# Design review: a nanobody against a *Campylobacter* RelE/ParE-family toxin

The target is the toxin component of a *Campylobacter* toxin-antitoxin system, from the RelE/ParE family.

Target sequence: MNYEIIIDTKPNSFLKKLAKTTPKDFNKIDGFLKRLESIQEPLKLPNCTKLVAFSDNRYRWRLGNHRIIAIIAKNQIQIIHIAKRDEKTYG

Starting nanobody, the first running best: EVQLVESGGGLVQPGGSLRLSCVGSGRTDSIYTMGWYRQAPGQEPEFLARITQIGSTKYADSVKGRFTISRDLAKSTVYLQMDYLKPEDTAVYYCNAKLLESPVDAWGQGTQVTVSS

Here is the predicted structure of the unmutated complex.
Amino acid sequence: MNYEIIIDTKPNSFLKKLAKTTPKDFNKIDGFLKRLESIQEPLKLPNCTKLVAFSDNRYRWRLGNHRIIAIIAKNQIQIIHIAKRDEKTYG
Amino acid sequence: EVQLVESGGGLVQPGGSLRLSCVGSGRTDSIYTMGWYRQAPGQEPEFLARITQIGSTKYADSVKGRFTISRDLAKSTVYLQMDYLKPEDTAVYYCNAKLLESPVDAWGQGTQVTVSS
Repeated sequence: MNYEIIIDTKPNSFLKKLAKTTPKDFNKIDGFLKRLESIQEPLKLPNCTKLVAFSDNRYRWRLGNHRIIAIIAKNQIQIIHIAKRDEKTYG
Repeated sequence: EVQLVESGGGLVQPGGSLRLSCVGSGRTDSIYTMGWYRQAPGQEPEFLARITQIGSTKYADSVKGRFTISRDLAKSTVYLQMDYLKPEDTAVYYCNAKLLESPVDAWGQGTQVTVSS
């Protein structure tokens, strides 16, 4: 089953800024999000961790200098946060 | 609020091409998917194509290979390139946007496409 990728307003704004300021990082994240949409088990990727402190089915992928946080629904991966890895944690 | 305005419709001969445009305005940062539907008289609306925030596209089987959806991120604009048009493509074409945190989609006013010799 393939997931639909949905990106919330804040991470979408982050990506738009990143595309202008650091295109190499943007391209890596953009390619990864397209990969998540196309693969069978995106939650079982080695760079994926379930954030068990949260009750809302929240997951994190580590990707280069960034981390990507999403809430998983039946057929959707809702991206709620994207940030550089050396920023303070947010779940 | 998001507003969508379509343009580019018109009369074209069978085998011809048209390019539809849809310009979004207002709170366009709330849009996560944009797409195209069409409705011929007496028929239900038909999904044609959609493009996501990451540029991923999906097409109805009826138009796959003939229609191409694309977008211009800088202008909150999506396009529908329609090639090899047939009389059965005659319809009103509507732009649609799915919005974050809203169950109600935004719709344009529609643009008429007529394929006739």

Every structure and every binding outcome below is computed; none has been measured.

## 1. I54V + S56N

Both changes sit in CDR2 of the binder. I54 is a greasy, branched side chain and S56 a small polar one. The starting design's modelled complex is too uncertain to say what either touches.

Variant I54V + S56N behaved as a compromised binder in the predictions, so the running best is unchanged. The new pose is just as unsettled, and the contacts offer no explanation. Valine is slightly smaller than isoleucine and asparagine bulkier than serine, but this pair cannot say which change matters.

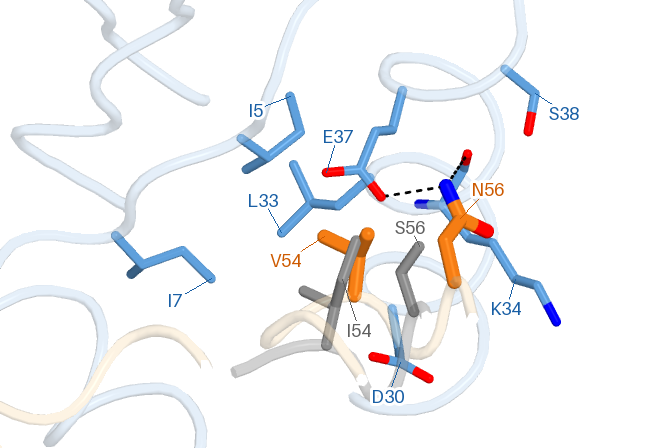
Close-up of I54V + S56N, with the old side chains gray, the new ones orange and the target's residues blue, including I5, L33, K34 and E37. These views use one predicted model apiece and draw its polar contacts as dashes; the text follows the consensus of the predictions, so the two can differ.

## 2. I54V

Here the CDR2 change at 54 is made alone, again from the starting design, where I54 has no contacts that can be trusted.

Following I54V, this binder is predicted to bind the target less tightly, and the running best stays. With no other change present, the loss belongs to valine in this background. No reliable contact shows why; a likely reason is that valine, one carbon smaller, offers less greasy surface to bury.

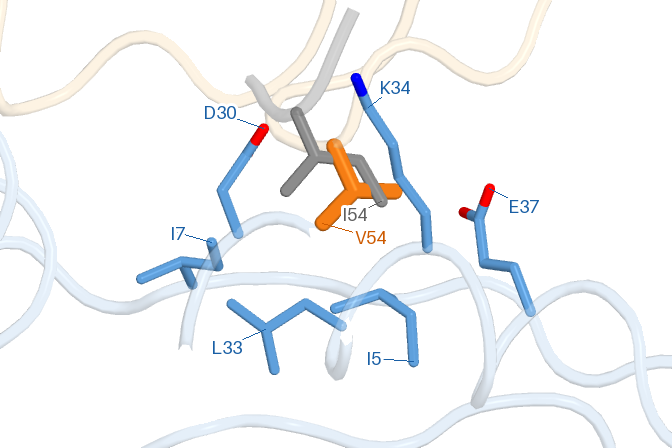
Close-up of I54V, with the target's I5, I7, L33, K34 and E37 among the residues drawn.

## 3. S30R + I54V + S56T

This variant keeps I54V, adds S56T beside it in CDR2, and places an arginine at position 30 in CDR1. None of the three original residues has a dependable contact in the running best.

Consider S30R + I54V + S56T. Relative to the running best, the predicted affinity of this binder for the target is lowered, so it is not carried forward. The pose remains unclear. Since I54V alone already costs predicted binding, the result need not reflect S30R or S56T, and neither is isolated here.

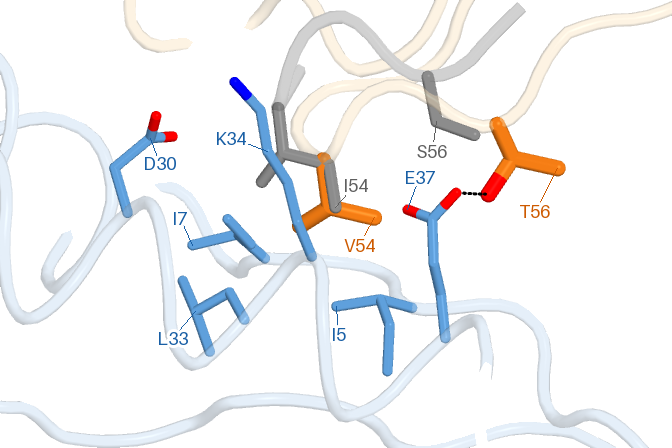
Close-up of I54V and S56T from this variant, with the target's I5, L33, K34 and E37 among the residues drawn.

## 4. T33R + Q53R + E101D

The changes spread over three loops: T33R in CDR1, Q53R in CDR2 and E101D in CDR3. The first two replace neutral polar residues with long, positively charged ones; the third shortens an acid but keeps its charge. What the old residues touch cannot be read.

T33R + Q53R + E101D probably impairs binding, and the running best stands. The new pose is no clearer. One plausible reason is charge: the target is rich in lysine, which would tend to repel added arginines. The three changes are not separated.

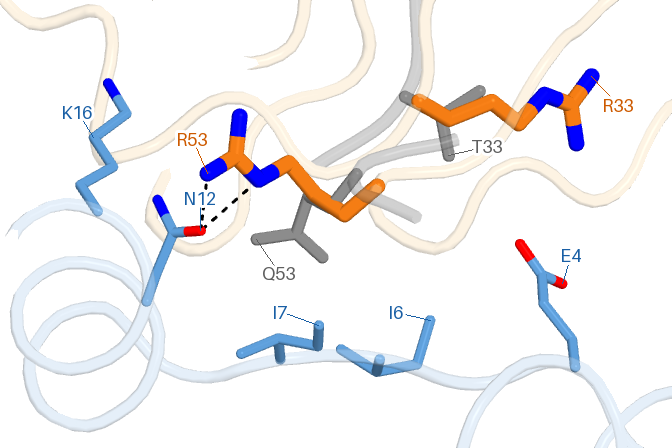
Close-up of T33R and Q53R, with the target's E4, I6, I7, N12 and K16.

## 5. I54Y + L100F

Two greasy residues become aromatic: I54 in CDR2 turns into tyrosine, and L100 in CDR3 into phenylalanine. Neither original residue has a contact that can be relied on.

Variant I54Y + L100F is predicted to have behaved as a compromised binder, and the running best is retained. The pose is still uncertain. Tyrosine is larger than isoleucine and carries a polar hydroxyl, so it may suit position 54 poorly, but L100F could equally be responsible.

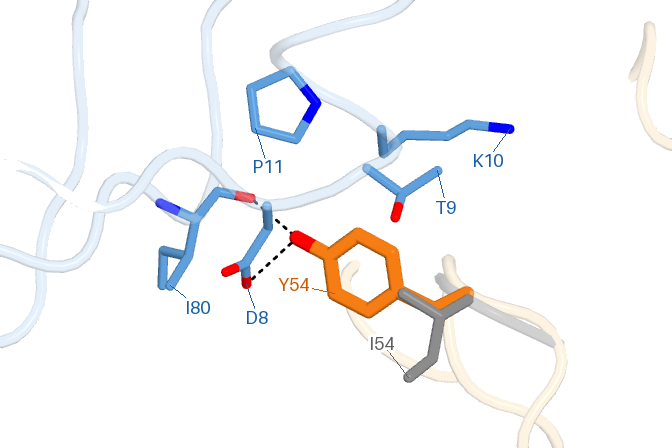
Close-up of I54Y, with the old binder laid onto the new pose and the target's D8, T9, K10, P11 and I80 drawn.

## 6. S56T

S56, the small polar residue in CDR2, becomes threonine. This keeps the hydroxyl and adds a methyl group. The running best gives no clear view of what S56 touches.

Following S56T, this binder is expected to bind the target about as tightly as the running best, which stays as it was. No contacts can be read afterwards either. The change is a gentle one, preserving the polar group at little cost in size, which may be why it is tolerated.

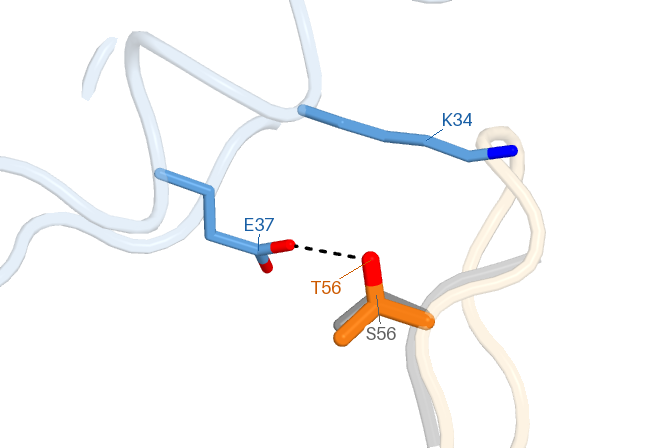
Close-up of S56T, with the target's K34 and E37.

## 7. D29K + Q53Y + I54F

D29K reverses a charge in CDR1, while Q53Y and I54F put two aromatic rings side by side in CDR2. The contacts of the original residues remain unresolved.

Consider D29K + Q53Y + I54F. Relative to the running best, the predicted affinity of this binder is lowered, and it is set aside. The complex is no better defined. Swapping an acid for a lysine against a lysine-rich target is a reasonable suspect, but so are the two bulky rings.

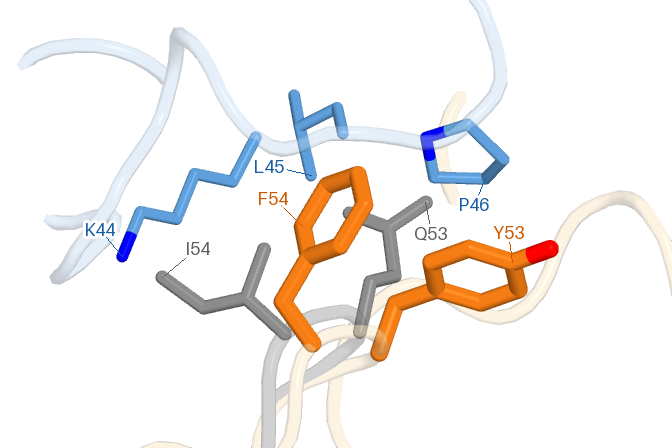
Close-up of Q53Y and I54F, with the old binder laid onto the new pose and the target's K44, L45 and P46 drawn.

## 8. I54Y

This variant makes the CDR2 tyrosine change without L100F. The running best is still the starting design, so the surroundings of I54 are still unclear.

I54Y probably impairs binding, by prediction, and the running best holds. Tyrosine alone is therefore enough to cause a loss, and the earlier pair needs no contribution from L100F to explain its result. The pose shows no reliable contacts, but tyrosine's extra size and polarity are a likely reason.

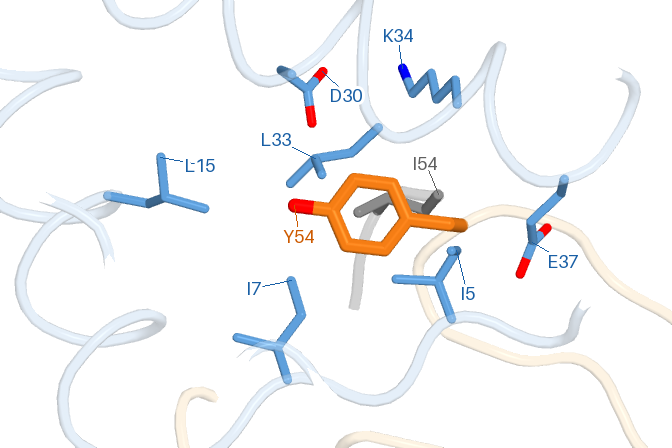
Close-up of I54Y, with the target's I5, I7, L33, K34 and E37 among the residues drawn.

## 9. Q53L + I54V + S56A

Three CDR2 residues change together. Q53L and S56A each replace a polar side chain with a greasy one, and I54V trims a greasy one. The old contacts cannot be assigned.

Variant Q53L + I54V + S56A behaved as a compromised binder in the modelling, leaving the running best in place. The new pose is also unclear. I54V alone is already predicted to cost binding; losing two polar groups may add to that, though this variant cannot show it.

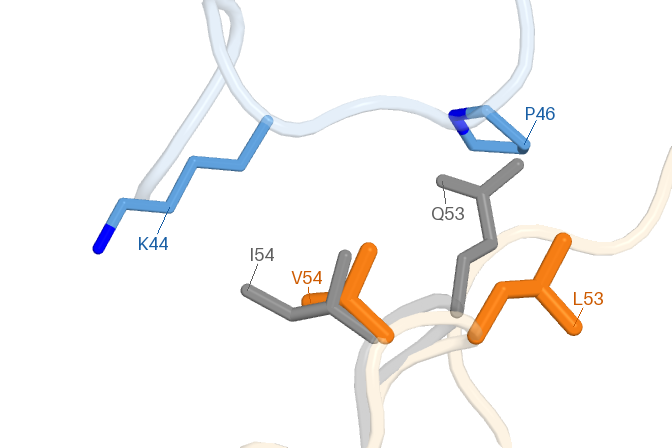
Close-up of Q53L and I54V, with the old binder laid onto the new pose and the target's K44 and P46 drawn.

## 10. G55S

G55 lies in CDR2 between I54 and S56. Having no side chain, it has only its backbone to offer the target, and its surroundings are unresolved in the running best.

Following G55S, this binder is predicted to bind the target more tightly, and it becomes the running best. The modelled complex is now clear enough to read, yet S55 makes no lasting contact with the target. The benefit is probably indirect: glycine is unusually flexible, and serine may steady the loop.

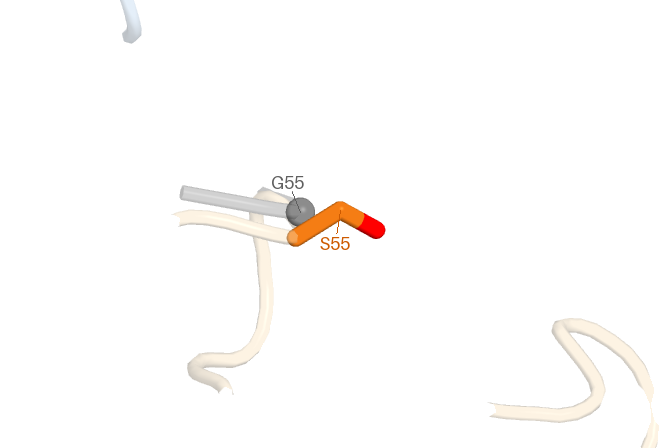
Close-up of G55S; no target residue is close enough to be drawn.

## 11. S56H

With the pose now readable, S56 in CDR2 is seen to hydrogen-bond with the target's E37. This change replaces it with histidine, a much larger ring.

Consider S56H. Relative to the running best, the predicted affinity of this binder is lowered by a wide margin, and the change is dropped. The confident pose is lost, and the hydrogen bond to E37 can no longer be counted on. Size is the likely problem, since the ring needs far more room than serine.

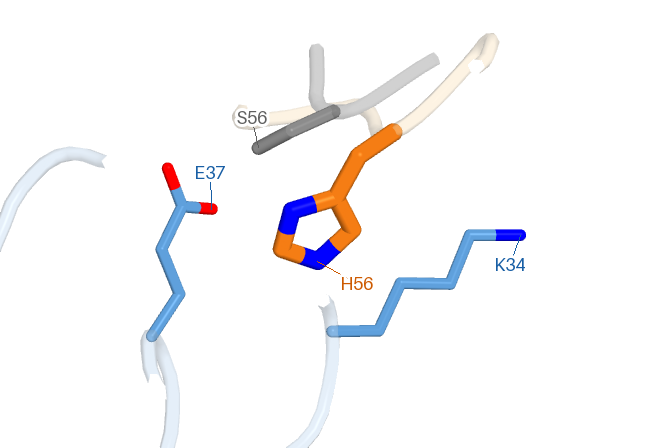
Close-up of S56H, with the target's K34 and E37.

## 12. I54V + S56T

The two CDR2 changes return, now beside S55. In the running best, I54 packs against the target's I5, L33 and K34, while S56 hydrogen-bonds with E37.

I54V + S56T probably makes little difference to binding, and the running best is kept. V54 still packs on I5 and L33 but loses K34. T56 keeps the bond to E37 and also packs against it. In CDR1, T28 gains a hydrogen bond to K16, and D29 packs on S13 and bonds to N12 through its own backbone. Why these extra contacts bring no predicted gain is unclear.

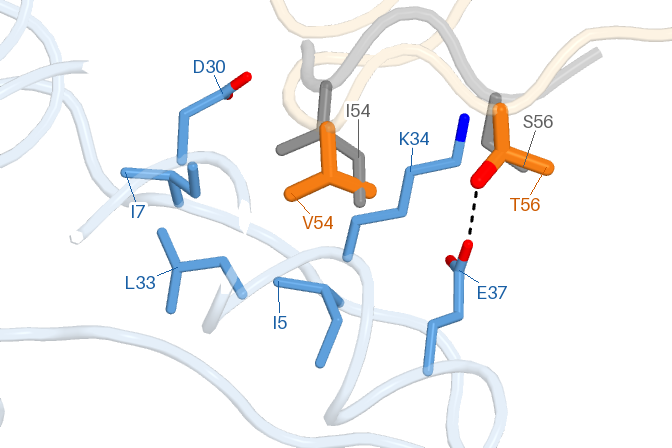
Close-up of I54V + S56T, with the target's I5, I7, L33, K34 and E37 among the residues drawn.

## 13. Q53N + P103Y

In CDR2, the side chain of Q53 packs on the target's I7 and hydrogen-bonds to that residue's backbone. Asparagine keeps the same amide but is one carbon shorter. P103, in CDR3, makes no steady contact with the target; it becomes tyrosine.

Variant Q53N + P103Y is predicted to have behaved as a severely compromised binder, so neither change is carried forward. The confident pose disappears. Asparagine may be too short to keep both contacts with I7, but the bulky tyrosine arrived at the same time and may share the blame.

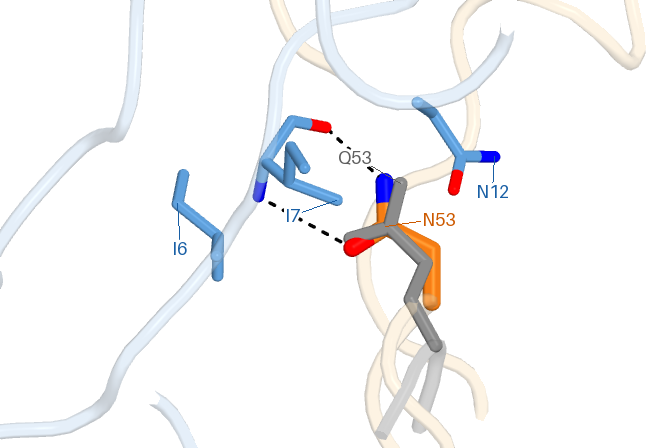
Close-up of Q53N, with the target's I6, I7 and N12.

## 14. M34T + I54V + S56T

The earlier CDR2 pair is joined by M34T in CDR1. M34 does not steadily touch the target. I54 packs on the target's I5, L33 and K34, and S56 hydrogen-bonds with E37.

Following M34T + I54V + S56T, this binder is predicted to bind the target more tightly, and all three changes enter the running best. V54 packs on I5 and L33, T56 keeps its bond to E37, and the T28 and D29 contacts seen with the pair appear again. As the pair alone came out level, the gain points to M34T in this company. T34 touches nothing on the target, so its effect is presumably indirect.

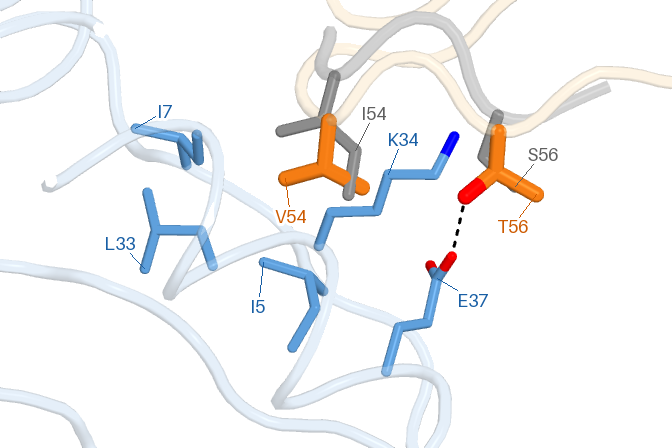
Close-up of I54V and S56T from this variant, with the target's I5, I7, L33, K34 and E37.

## 15. D29L + E101T

D29 in CDR1 packs on the target's T9 and S13, and its backbone hydrogen-bonds with N12. E101 in CDR3 only grazes T9. The changes turn D29 into leucine and E101 into threonine, removing two negative charges.

Consider D29L + E101T. Relative to the running best, the predicted affinity of this binder is sharply lowered, and the running best remains. No confident pose survives. Leucine is a poor match for the polar T9 and S13, which may explain the loss, although E101T is not ruled out.

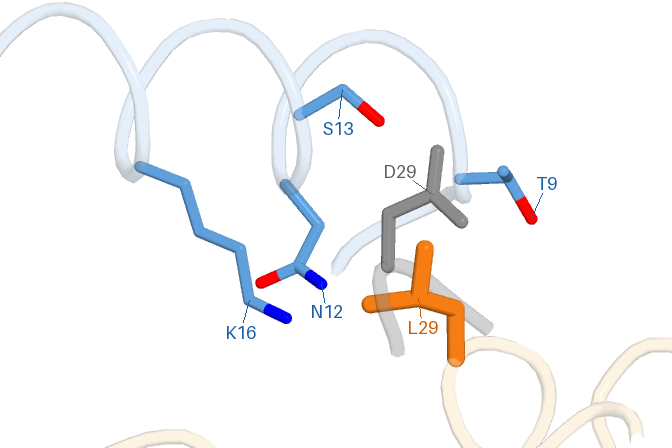
Close-up of D29L, with the target's T9, N12, S13 and K16.

## 16. R27W

R27 stands at the start of CDR1 and makes only slight contact with the target's T9. Tryptophan replaces its flexible, charged chain with a large, rigid aromatic one.

R27W probably impairs binding, and the predicted loss is large, so the running best is unchanged. The pose loses its definition. So slight a contact with T9 cannot account for this much damage; the bulk of tryptophan may disturb CDR1 itself.

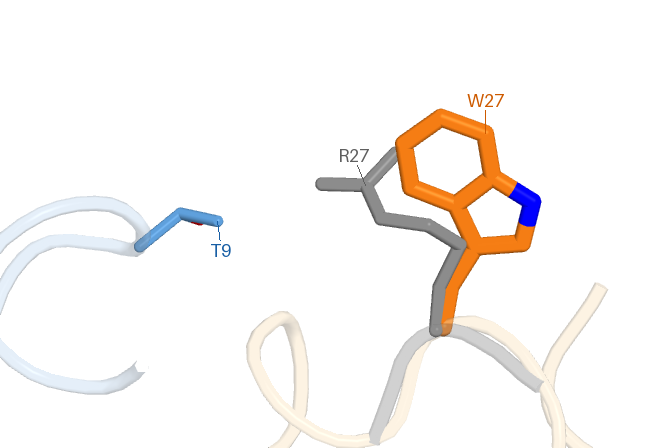
Close-up of R27W, with the variant laid onto the earlier design's pose and the target's T9 drawn.

## 17. T28D + E101G

T28 in CDR1 hydrogen-bonds with the target's K16, and E101 in CDR3 lightly touches T9. The first becomes aspartate, bringing a negative charge to the lysine. The second becomes glycine, losing its side chain and charge.

Variant T28D + E101G behaved as a much improved binder in the predictions, and both changes join the running best. D28 now forms a salt bridge with K16, while G101 has no steady contact with the target. The pairing of opposite charges is the likelier source of the gain, but E101G was never tested apart from it.

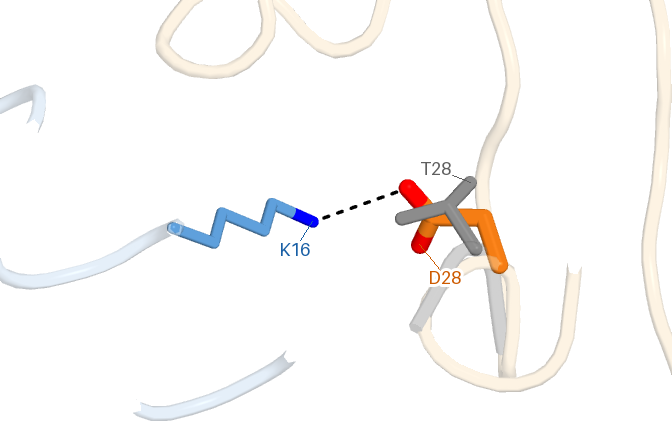
Close-up of T28D, with the target's K16.

## 18. Y32F + S55L + T56S

Y32 in CDR1 brushes the target's I6, S55 in CDR2 brushes K34, and T56 hydrogen-bonds with E37. Y32F removes a hydroxyl, S55L swaps a small polar residue for a larger greasy one, and T56S removes a methyl group.

Following Y32F + S55L + T56S, this binder is predicted to bind the target far less tightly, and none of the three is kept. The confident pose is gone. Serine at 56 served well in an earlier running best, so it is a less likely culprit than S55L, whose bulk and greasiness are new to that position. Y32F remains possible.

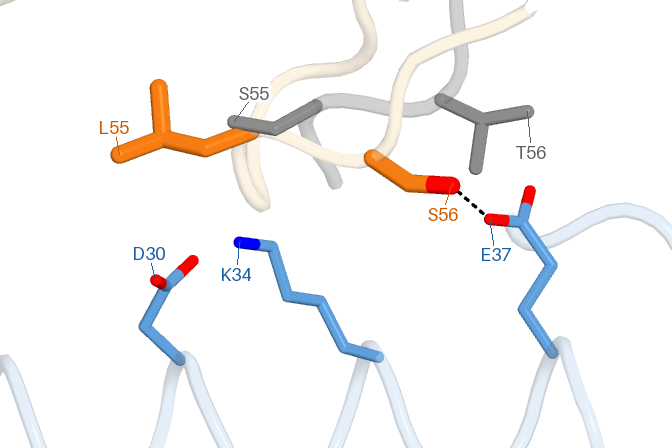
Close-up of S55L and T56S, with the target's D30, K34 and E37.

## 19. D28G + S30W + V54Q

D28 in CDR1 holds the salt bridge with the target's K16, S30 nearby just reaches T9, and V54 in CDR2 packs on I5, L33 and K34. Glycine, tryptophan and glutamine take their places.

Consider D28G + S30W + V54Q. Relative to the running best, the predicted affinity of this binder is lowered greatly, and the running best stands. No dependable pose remains. Glycine cannot form the salt bridge, and polar glutamine suits greasy I5 and L33 less well than valine. Either could contribute, as could the bulk of S30W.

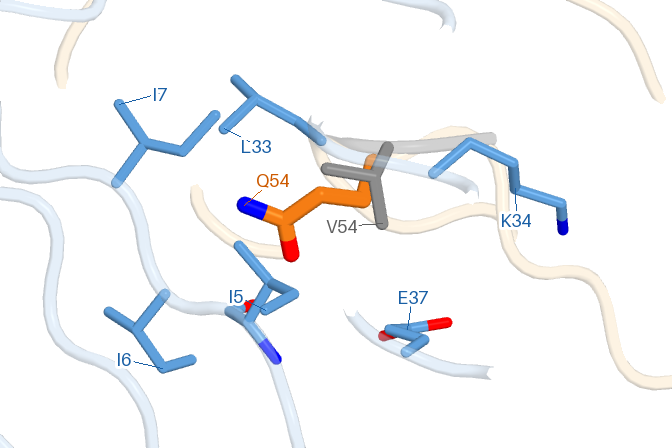
Close-up of V54Q, with the variant laid onto the earlier design's pose and the target's I5, I6, I7, L33, K34 and E37 drawn.

## The final design

The overall best is the T28D + E101G variant, which also carries M34T, I54V, G55S and S56T. It is predicted to bind far more tightly than the starting design, through a confidently modelled interface.

Final nanobody sequence: EVQLVESGGGLVQPGGSLRLSCVGSGRDDSIYTTGWYRQAPGQEPEFLARITQVSTTKYADSVKGRFTISRDLAKSTVYLQMDYLKPEDTAVYYCNAKLLGSPVDAWGQGTQVTVSS

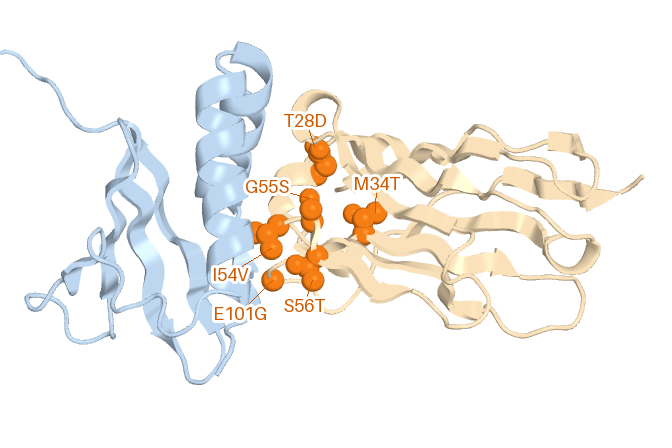
The whole final complex, with the target pale blue, the binder pale orange and the side chains that differ from the start shown as orange spheres.

## What this target wants from a binder

The predictions favor a negative charge at binder position 28, facing the target's K16, though the supporting gain came together with E101G. At 29, aspartate packs on T9 and S13; both replacements, lysine and leucine, came with losses, always in company.

In CDR2, position 53 favors glutamine, long enough to reach I7. Position 54 wants a compact, branched, greasy side chain against I5 and L33. Isoleucine and valine both serve, depending on the background, while tyrosine alone was unfavorable. Position 56 wants a small hydroxyl residue beside E37: serine and threonine are close to interchangeable, but histidine is not. Serine at 55 and, less certainly, threonine at 34 appear to help without steady target contacts of their own.

The framework contributes too, though none of it was varied: R71 forms a salt bridge with the target's D30, L73 packs on L15, K16 and F26, A74 packs on A19 and K20, and S76 hydrogen-bonds with K16. In CDR3, L100 packs on D8.

What to avoid, on these predictions, is bulk in the tight parts of CDR1 and CDR2, with R27W and S56H the clearest cases. Extra positive charge facing this lysine-rich target also looks unwise, though it was only tried alongside other changes.